# Nanobody substitutions at the helix and strand surface of a putative quinol monooxygenase

A phenylalanine on a β-strand marked the site examined here, on a putative quinol monooxygenase from Phaeobacter. It was accompanied by hydrophobic side chains from helices and by several glutamates. The binder was a 113-residue nanobody.

Target sequence: MQEAIIVTIKPIRETREAIISMLKEMIRKTQDFPGCLTARFLDSQDRKELVIFQVWDSSEALEAYLTWRAERGDFMQINDYIEEEQVFRTYSVLV

Starting nanobody: QVQLQESGGGLVQPGGSLRLSCAASGTLSDIILMGWYRQAPGKERELVASIFNSRSTKYAESVEGRFTISRDNVKNTLYLQMNSLKPEDTAMYYCRDILRDSWGQGTQVTVSS

Predicted complex (target, then binder):
Amino acid sequence: MQEAIIVTIKPIRETREAIISMLKEMIRKTQDFPGCLTARFLDSQDRKELVIFQVWDSSEALEAYLTWRAERGDFMQINDYIEEEQVFRTYSVLV
Amino acid sequence: QVQLQESGGGLVQPGGSLRLSCAASGTLSDIILMGWYRQAPGKERELVASIFNSRSTKYAESVEGRFTISRDNVKNTLYLQMNSLKPEDTAMYYCRDILRDSWGQGTQVTVSS
Repeated sequence: MQEAIIVTIKPIRETREAIISMLKEMIRKTQDFPGCLTARFLDSQDRKELVIFQVWDSSEALEAYLTWRAERGDFMQINDYIEEEQVFRTYSVLV
Repeated sequence: QVQLQESGGGLVQPGGSLRLSCAASGTLSDIILMGWYRQAPGKERELVASIFNSRSTKYAESVEGRFTISRDNVKNTLYLQMNSLKPEDTAMYYCRDILRDSWGQGTQVTVSS
């Protein structure tokens, strides 16, 4: 069963370009991770919210990827650039 | 900001049971990958059990079949049911929001005659 994840980030205005640059690099690498079907990085129209949207070929592949990122400390790296904690939500893909 | 607080540790004889709880302040439903870790004196922290999205569980080989991780998103609580405890299970036990690298303060489990 394919699994999706949406990560929502509220960047601090003054350092918005720095976090965008960091996340672009990370997400380009995500596209090559085993089991990743798509990984997109999105900006809201008012530029106050960034969204990471990914689809994985299995829940197991998504879990492995998230564990790998966490072990590297990658989620901690952005804490000084965000107004609030990241919001993570996963979904089963129906179509 | 979610904060985590463990409870339920204590002294128990070999073969006994304990149930650890990890209370979250804030919204537990936003924590998609959680785990229990333990650290014996002089050793590194080791993963004991993890749960992904309330469904997918993984266990260290040394505890599989004896420990059960679960979570209750309504009560904002993560659990570790520990059965058939052995002296080698003696450690400080910690819960963790793995993606945010947020840890509780720990609860001591001591298994001794």

All structures and binding outcomes were computational predictions, and none was measured. Residues were numbered sequentially along each chain rather than by an antibody scheme.

In the starting model, binder I32, L99 and R100 gathered around that phenylalanine, target F88, while binder F52 lay against target L62, E63 and L66. Salt bridges joined binder D30, K58 and R100 to target R89, E63 and E85, respectively. Every substitution was made in the binder, and each variant was compared with its parent sequence, the best design up to that point.

## F52->L + L99->H

With F52->L + L99->H, predicted affinity fell sharply. In CDR2, the leucine kept target L62 and reached S59, but lost the phenylalanine's packing against E63 and L66. In CDR3, the histidine retained target F75 and F88 but also left L66. Uncovering this hydrophobic residue from both sides plausibly caused the loss, although neither substitution could be blamed individually. The starting sequence remained the parent.

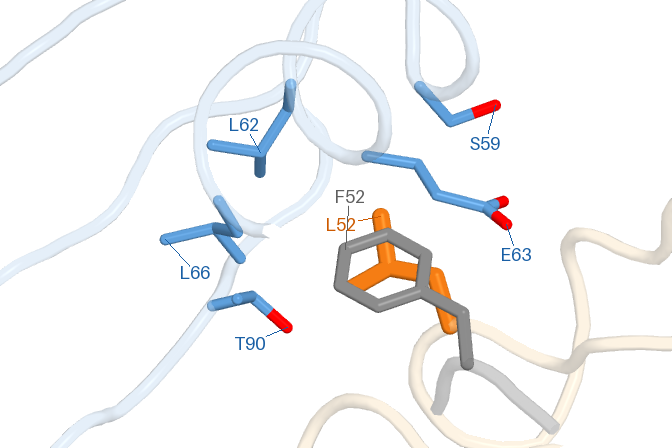
F52->L is shown near target S59, L62, E63 and L66, with the old side chain gray, the new one orange and target residues blue. Throughout, dashed lines are the polar contacts of just the one model drawn; the discussion ignores those that don't recur across predictions.

## S56->N + R100->H

S56->N + R100->H yielded a tighter predicted binder. The CDR2 asparagine preserved the serine's hydrogen bond to target E63 and added one to S59. The CDR3 histidine gave up the salt bridge to target E85, yet still packed against E85 and F88 and bonded to the Q86 backbone. A compact ring may have suited this spot better than a flexible arginine, but the pair could not separate the two effects. Both substitutions were carried forward.

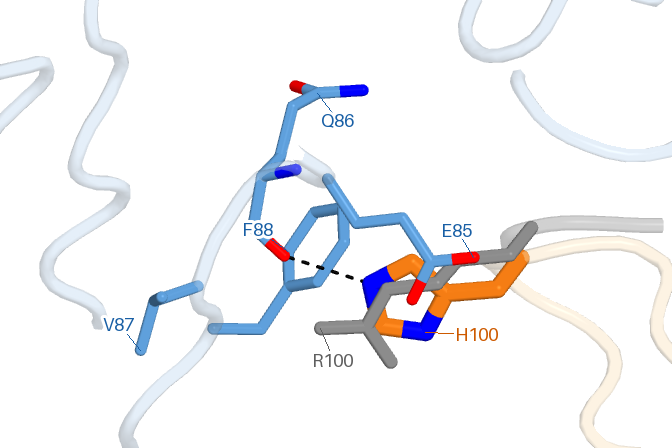
R100->H is shown beside target E85, Q86, V87 and F88.

## R55->S + S102->Y

When R55->S + S102->Y was present, the modelled hold on the target stayed about the same. Serine in CDR2 lost the arginine's salt bridge to target E3. Tyrosine in CDR3 packed against and hydrogen bonded to target E85, which S102 had only grazed, while binder Q1 left that glutamate. The changes either offset one another or mattered little, and neither was kept.

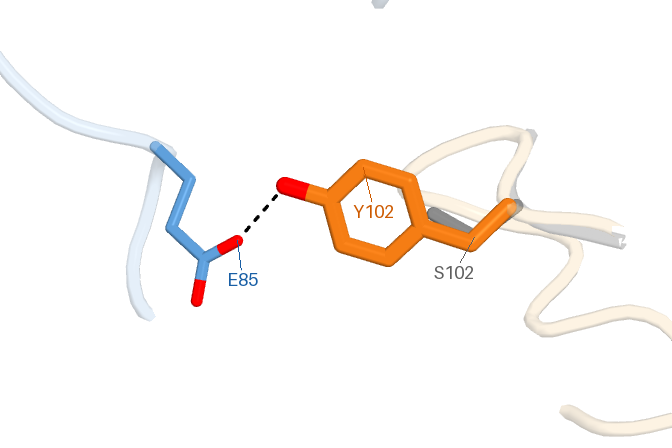
S102->Y is shown next to target E85.

## K58->H

Predicted affinity held steady with K58->H. This CDR2 lysine made only marginal contact with target E63 in the parent, whereas histidine formed a hydrogen bond to it. Since binder N56 already engaged the same carboxylate, another partner may have offered little. The lysine was retained.

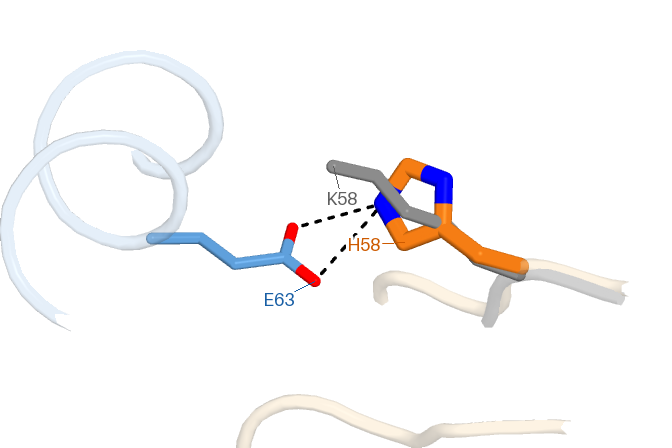
K58->H is shown beside target E63.

## I98->W

I98->W produced a looser binder in the prediction. The CDR3 isoleucine had scarcely reached target A70, while tryptophan packed against it and hydrogen bonded to E71. CDR1 also gained contacts along target E85 to V87, although binder Q1 lost E85. These mostly added contacts did not explain the decline, and the substitution was discarded.

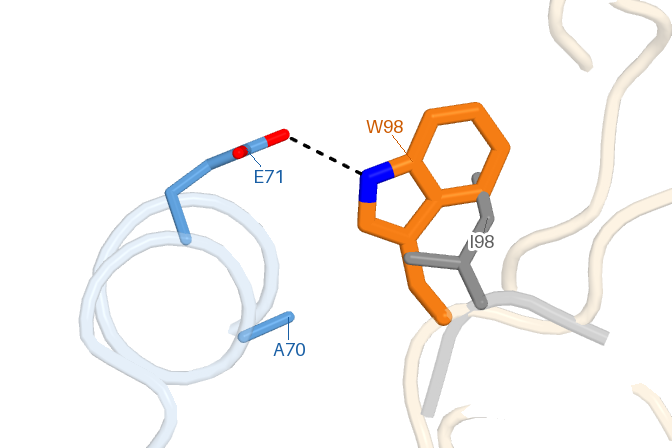
I98->W is shown near target A70 and E71.

## L28->T

With L28->T in place, the computed hold tightened. The CDR1 leucine had made no consistent target contact, but the threonine's backbone hydrogen bonded to target R89. Binder V2 and T27 gained bonds to target E85, and binder S29 packed against V87, although a few contacts elsewhere lapsed. The smaller, β-branched residue probably helped the loop settle along the target strand. This variant became the parent sequence.

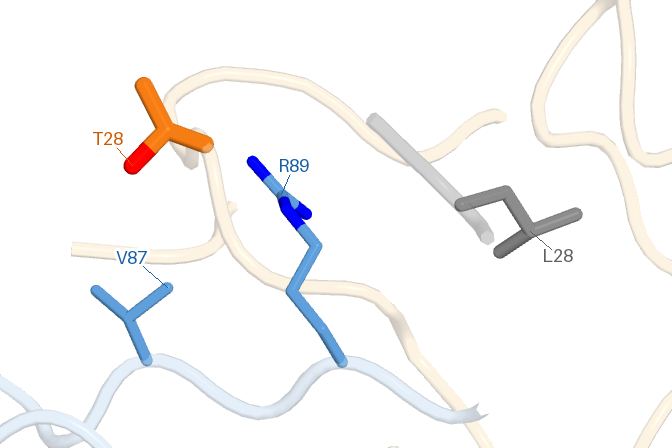
L28->T is shown near target V87 and R89, with the old binder superimposed on the new pose.

## R55->V

The binder carrying R55->V was expected to match its parent in affinity. Valine made no lasting contact, removing both the salt bridge to target E3 and a hydrogen bond to S59. These interactions therefore appeared dispensable, as solvent-exposed polar contacts often are. The parent sequence was unchanged.

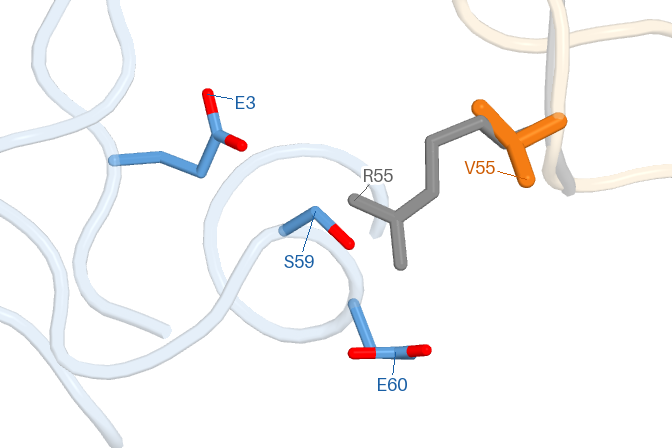
R55->V is shown with target E3, S59 and E60.

## N56->S

N56->S, which restored the original residue, yielded an equivalent predicted binder. Either side chain hydrogen bonded to target E63, and binder I32 merely exchanged target L66 for F88. The result suggested that R100->H had supplied most of the earlier paired gain, although the background now included T28. Asparagine stayed in the parent.

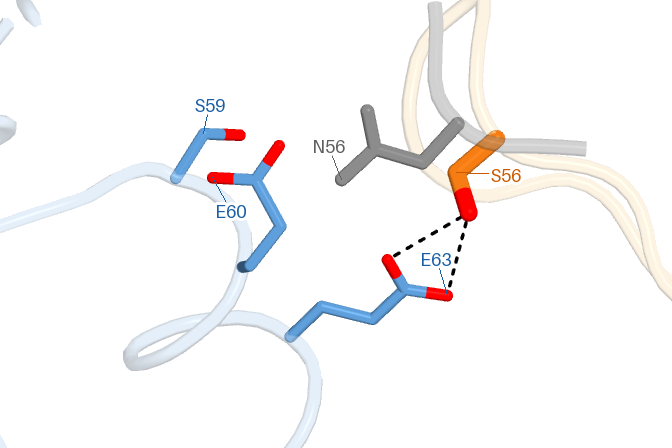
N56->S is shown near target S59, E60 and E63.

## L33->F

On introducing L33->F, the predicted hold barely changed. The CDR1 leucine had only brushed target T67, whereas phenylalanine packed against E63, L66 and T67. However, binder I32 lost target L66 and binder F52 lost S59, so the ring may have redistributed packing more than it added any. It was not adopted.

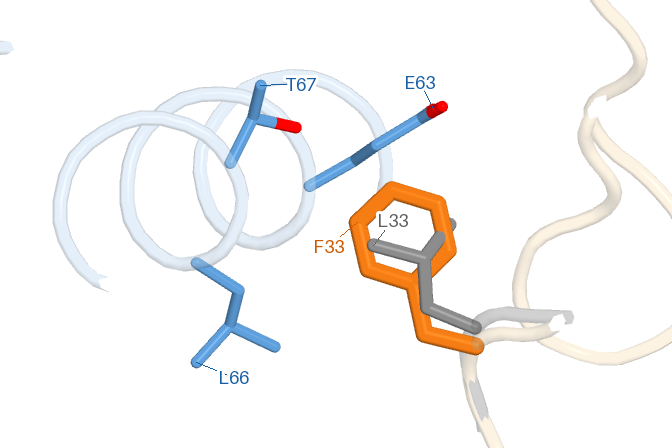
L33->F is shown against target E63, L66 and T67.

## G26->H + L99->I

Modelled affinity fell with G26->H + L99->I. The CDR1 histidine remained as distant a partner of target E85 as glycine had been, and isoleucine kept the leucine's contacts with target L66, F75 and F88. The contacts thus offered no clear explanation. Either lost glycine flexibility or a poorer fit of the β-branched side chain was possible, and both substitutions were dropped.

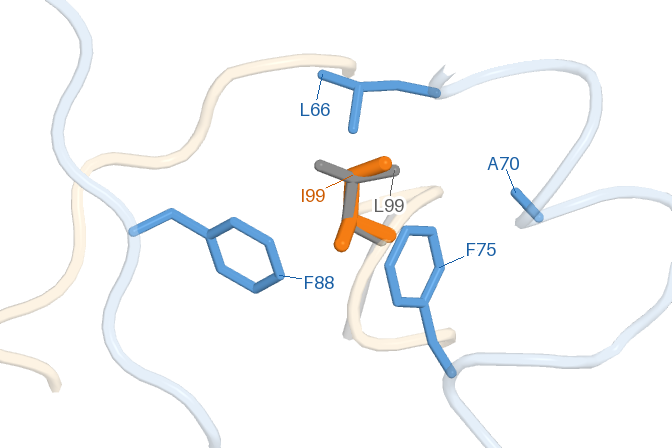
L99->I is shown among target L66, A70, F75 and F88.

## D101->Y

D101->Y gave a binder computed to be comparable to its parent. The CDR3 aspartate had packed only against target M76. Tyrosine extended this to A70, G73 and F75 and bonded to the A70 backbone, while binder I32 and R55 lost contacts with target L66 and S59. The patch evidently accommodated an aromatic ring without rewarding it, and aspartate was retained.

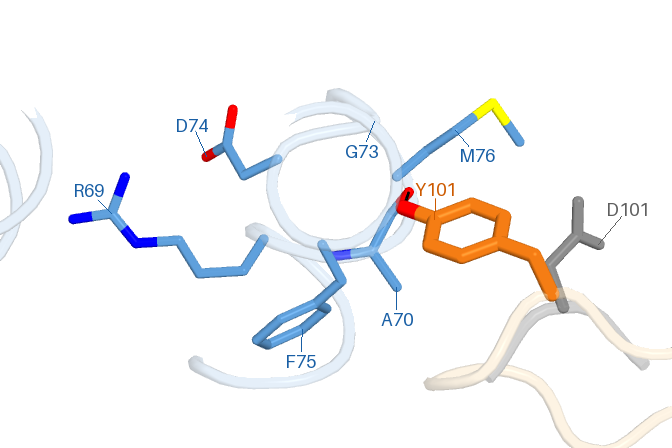
D101->Y is shown with target A70, G73, F75 and M76.

## R55->G

Once R55->G was present, the predicted hold tightened. Glycine surrendered the bonds to target E3 and S59, but binder S54 gained a hydrogen bond to target E63, D30 gained one to T90, and I32 moved from L66 to F88. Binder F52 lost its contacts with target S59 and L62. Valine, and serine in a paired variant, had also removed the arginine without benefit, so the gain more likely reflected glycine's backbone freedom in CDR2. The substitution was carried forward.

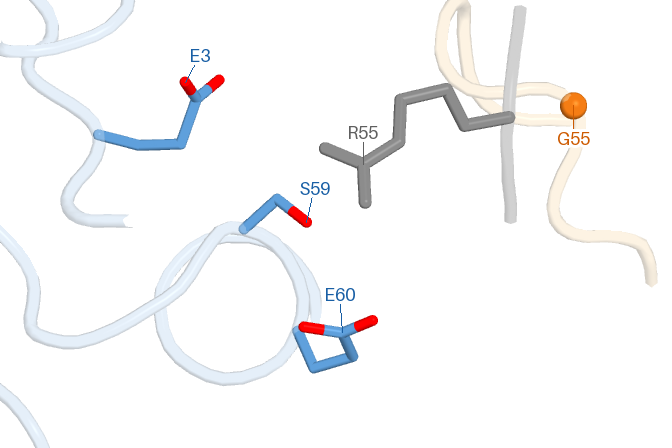
R55->G is shown near target E3, S59 and E60.

## S29->M + D30->K

With S29->M + D30->K in CDR1, predicted affinity dropped steeply. Methionine still packed against target V87 but lost the serine's bond to the F88 backbone. The aspartate had paired its backbone with target F88, formed a salt bridge with R89 and bonded to T90, whereas lysine hardly reached F88. The pose shifted, and binder T27 and T28 lost their bonds too. A positive charge near target R89 was a plausible cause, though the methionine may have contributed. Neither was kept.

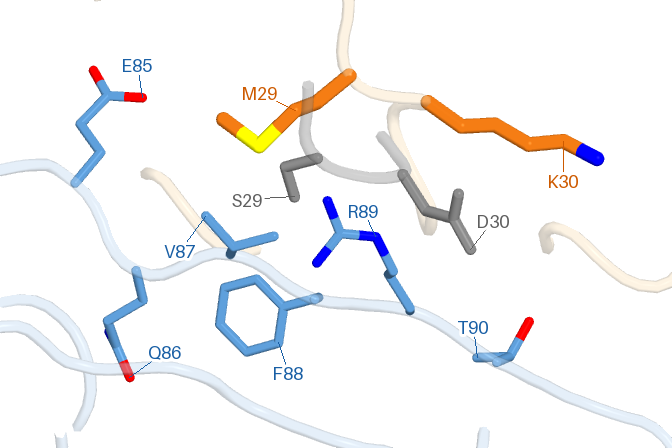
S29->M + D30->K is shown along target E85 to T90.

## D30->N + H100->S

D30->N + H100->S yielded a much looser modelled binder. The neutral asparagine bonded to the backbone of target Q86 and F88 but lost R89 and T90. Serine relinquished the histidine's packing on target E85 and F88 and its bonds to N79 and Q86, leaving only a faint contact with M76. The pose moved, probably because CDR1 and CDR3 were weakened together. The parent sequence stood.

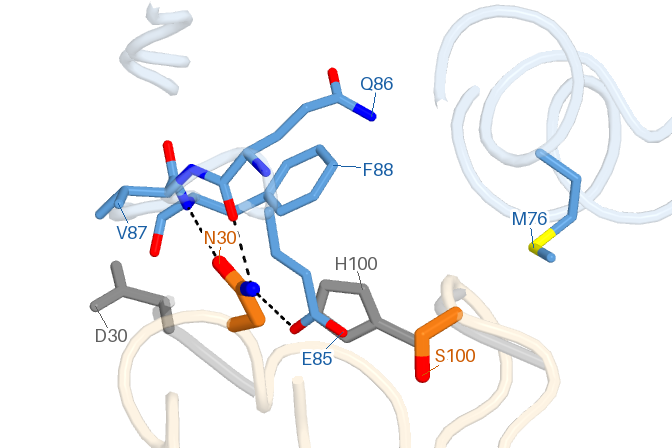
D30->N + H100->S is shown near target M76 and E85 to F88, with the old binder superimposed on the new pose.

## T27->Q

When the binder carried T27->Q, its predicted hold loosened greatly. The CDR1 threonine had hydrogen bonded to target E85, but glutamine found no stable partner. The pose shifted, and binder V2, T28 and S29 lost contacts with target E85, R89 and V87, respectively. A short hydroxyl side chain seemed to keep the loop in register in a way that the longer amide could not. Threonine was retained.

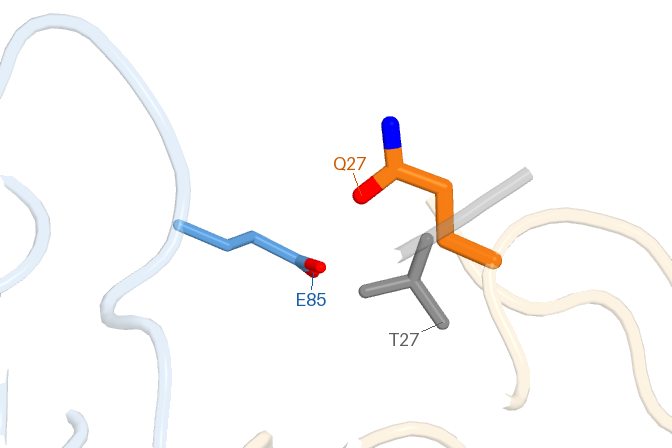
T27->Q is shown beside target E85.

## D30->G

Computed affinity declined with D30->G. Glycine lost the aspartate's network with target F88, R89 and T90, remaining only just within reach of F88. Binder V2, T27 and T28 also lost their hydrogen bonds, and new CDR2 contacts did not compensate. This single substitution supported the inference that the carboxylate anchored CDR1, in agreement with both paired variants at this position. It was not carried forward.

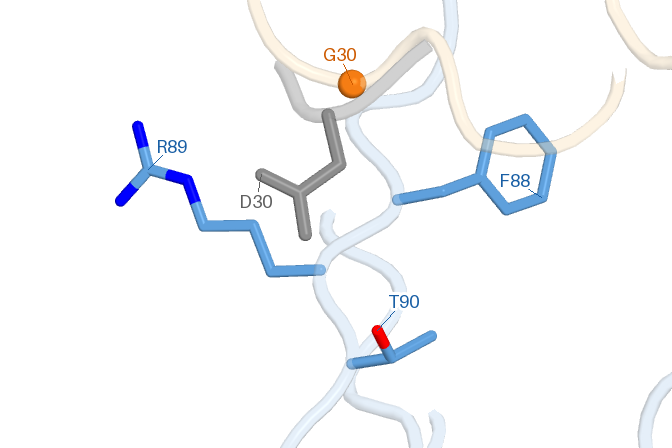
D30->G is shown with target F88, R89 and T90.

## F52->N

F52->N produced a far looser predicted binder. Asparagine contacted and hydrogen bonded to target E63 but abandoned L66, while binder S54 and N56 lost their own bonds to E63. As with leucine in the earlier pair, removing the ring cost the L66 contact, which suggested that a large hydrophobic face was needed here. Phenylalanine was retained.

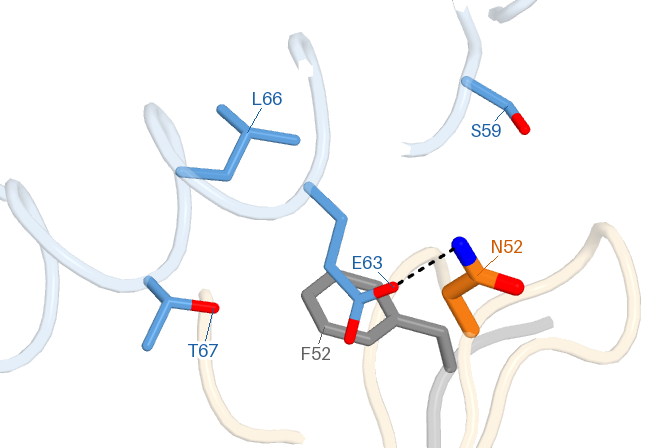
F52->N is shown near target S59, E63, L66 and T67.

## The resulting design and the target's preferences

The best design combined L28->T + R55->G + S56->N + R100->H. It was predicted to bind far better than the starting nanobody, with a confidently modelled interface.

Final nanobody: QVQLQESGGGLVQPGGSLRLSCAASGTTSDIILMGWYRQAPGKERELVASIFNSGNTKYAESVEGRFTISRDNVKNTLYLQMNSLKPEDTAMYYCRDILHDSWGQGTQVTVSS

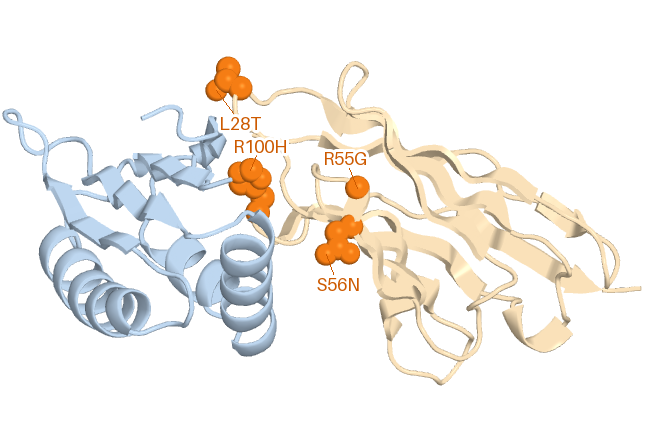
The whole final complex is shown with the target pale blue, the binder pale orange and the side chains that differ from the start as orange spheres.

The predictions favored a CDR1 laid closely along target E85 to T90, with threonines at binder positions 27 and 28 and an aspartate at 30 facing target R89 and T90. On the helical side, they favored an aromatic residue at binder 52 against target L66, a flexible glycine at 55, and small polar residues near target E63, with serine or asparagine serving equally at 56. Binder L99 against target L66, F75 and F88, H100 against E85 and F88, and S29 along the strand completed the preferred arrangement, although the evidence for these three came from paired substitutions.

The predictions disfavored a longer side chain at binder 27, loss of the carboxylate at 30 or the ring at 52, and tryptophan at 98. Additional contacts from binder positions 33, 58 and 101 brought no predicted benefit, so preserving the strand bonds and the hydrophobic packing appeared to matter more than enlarging the interface.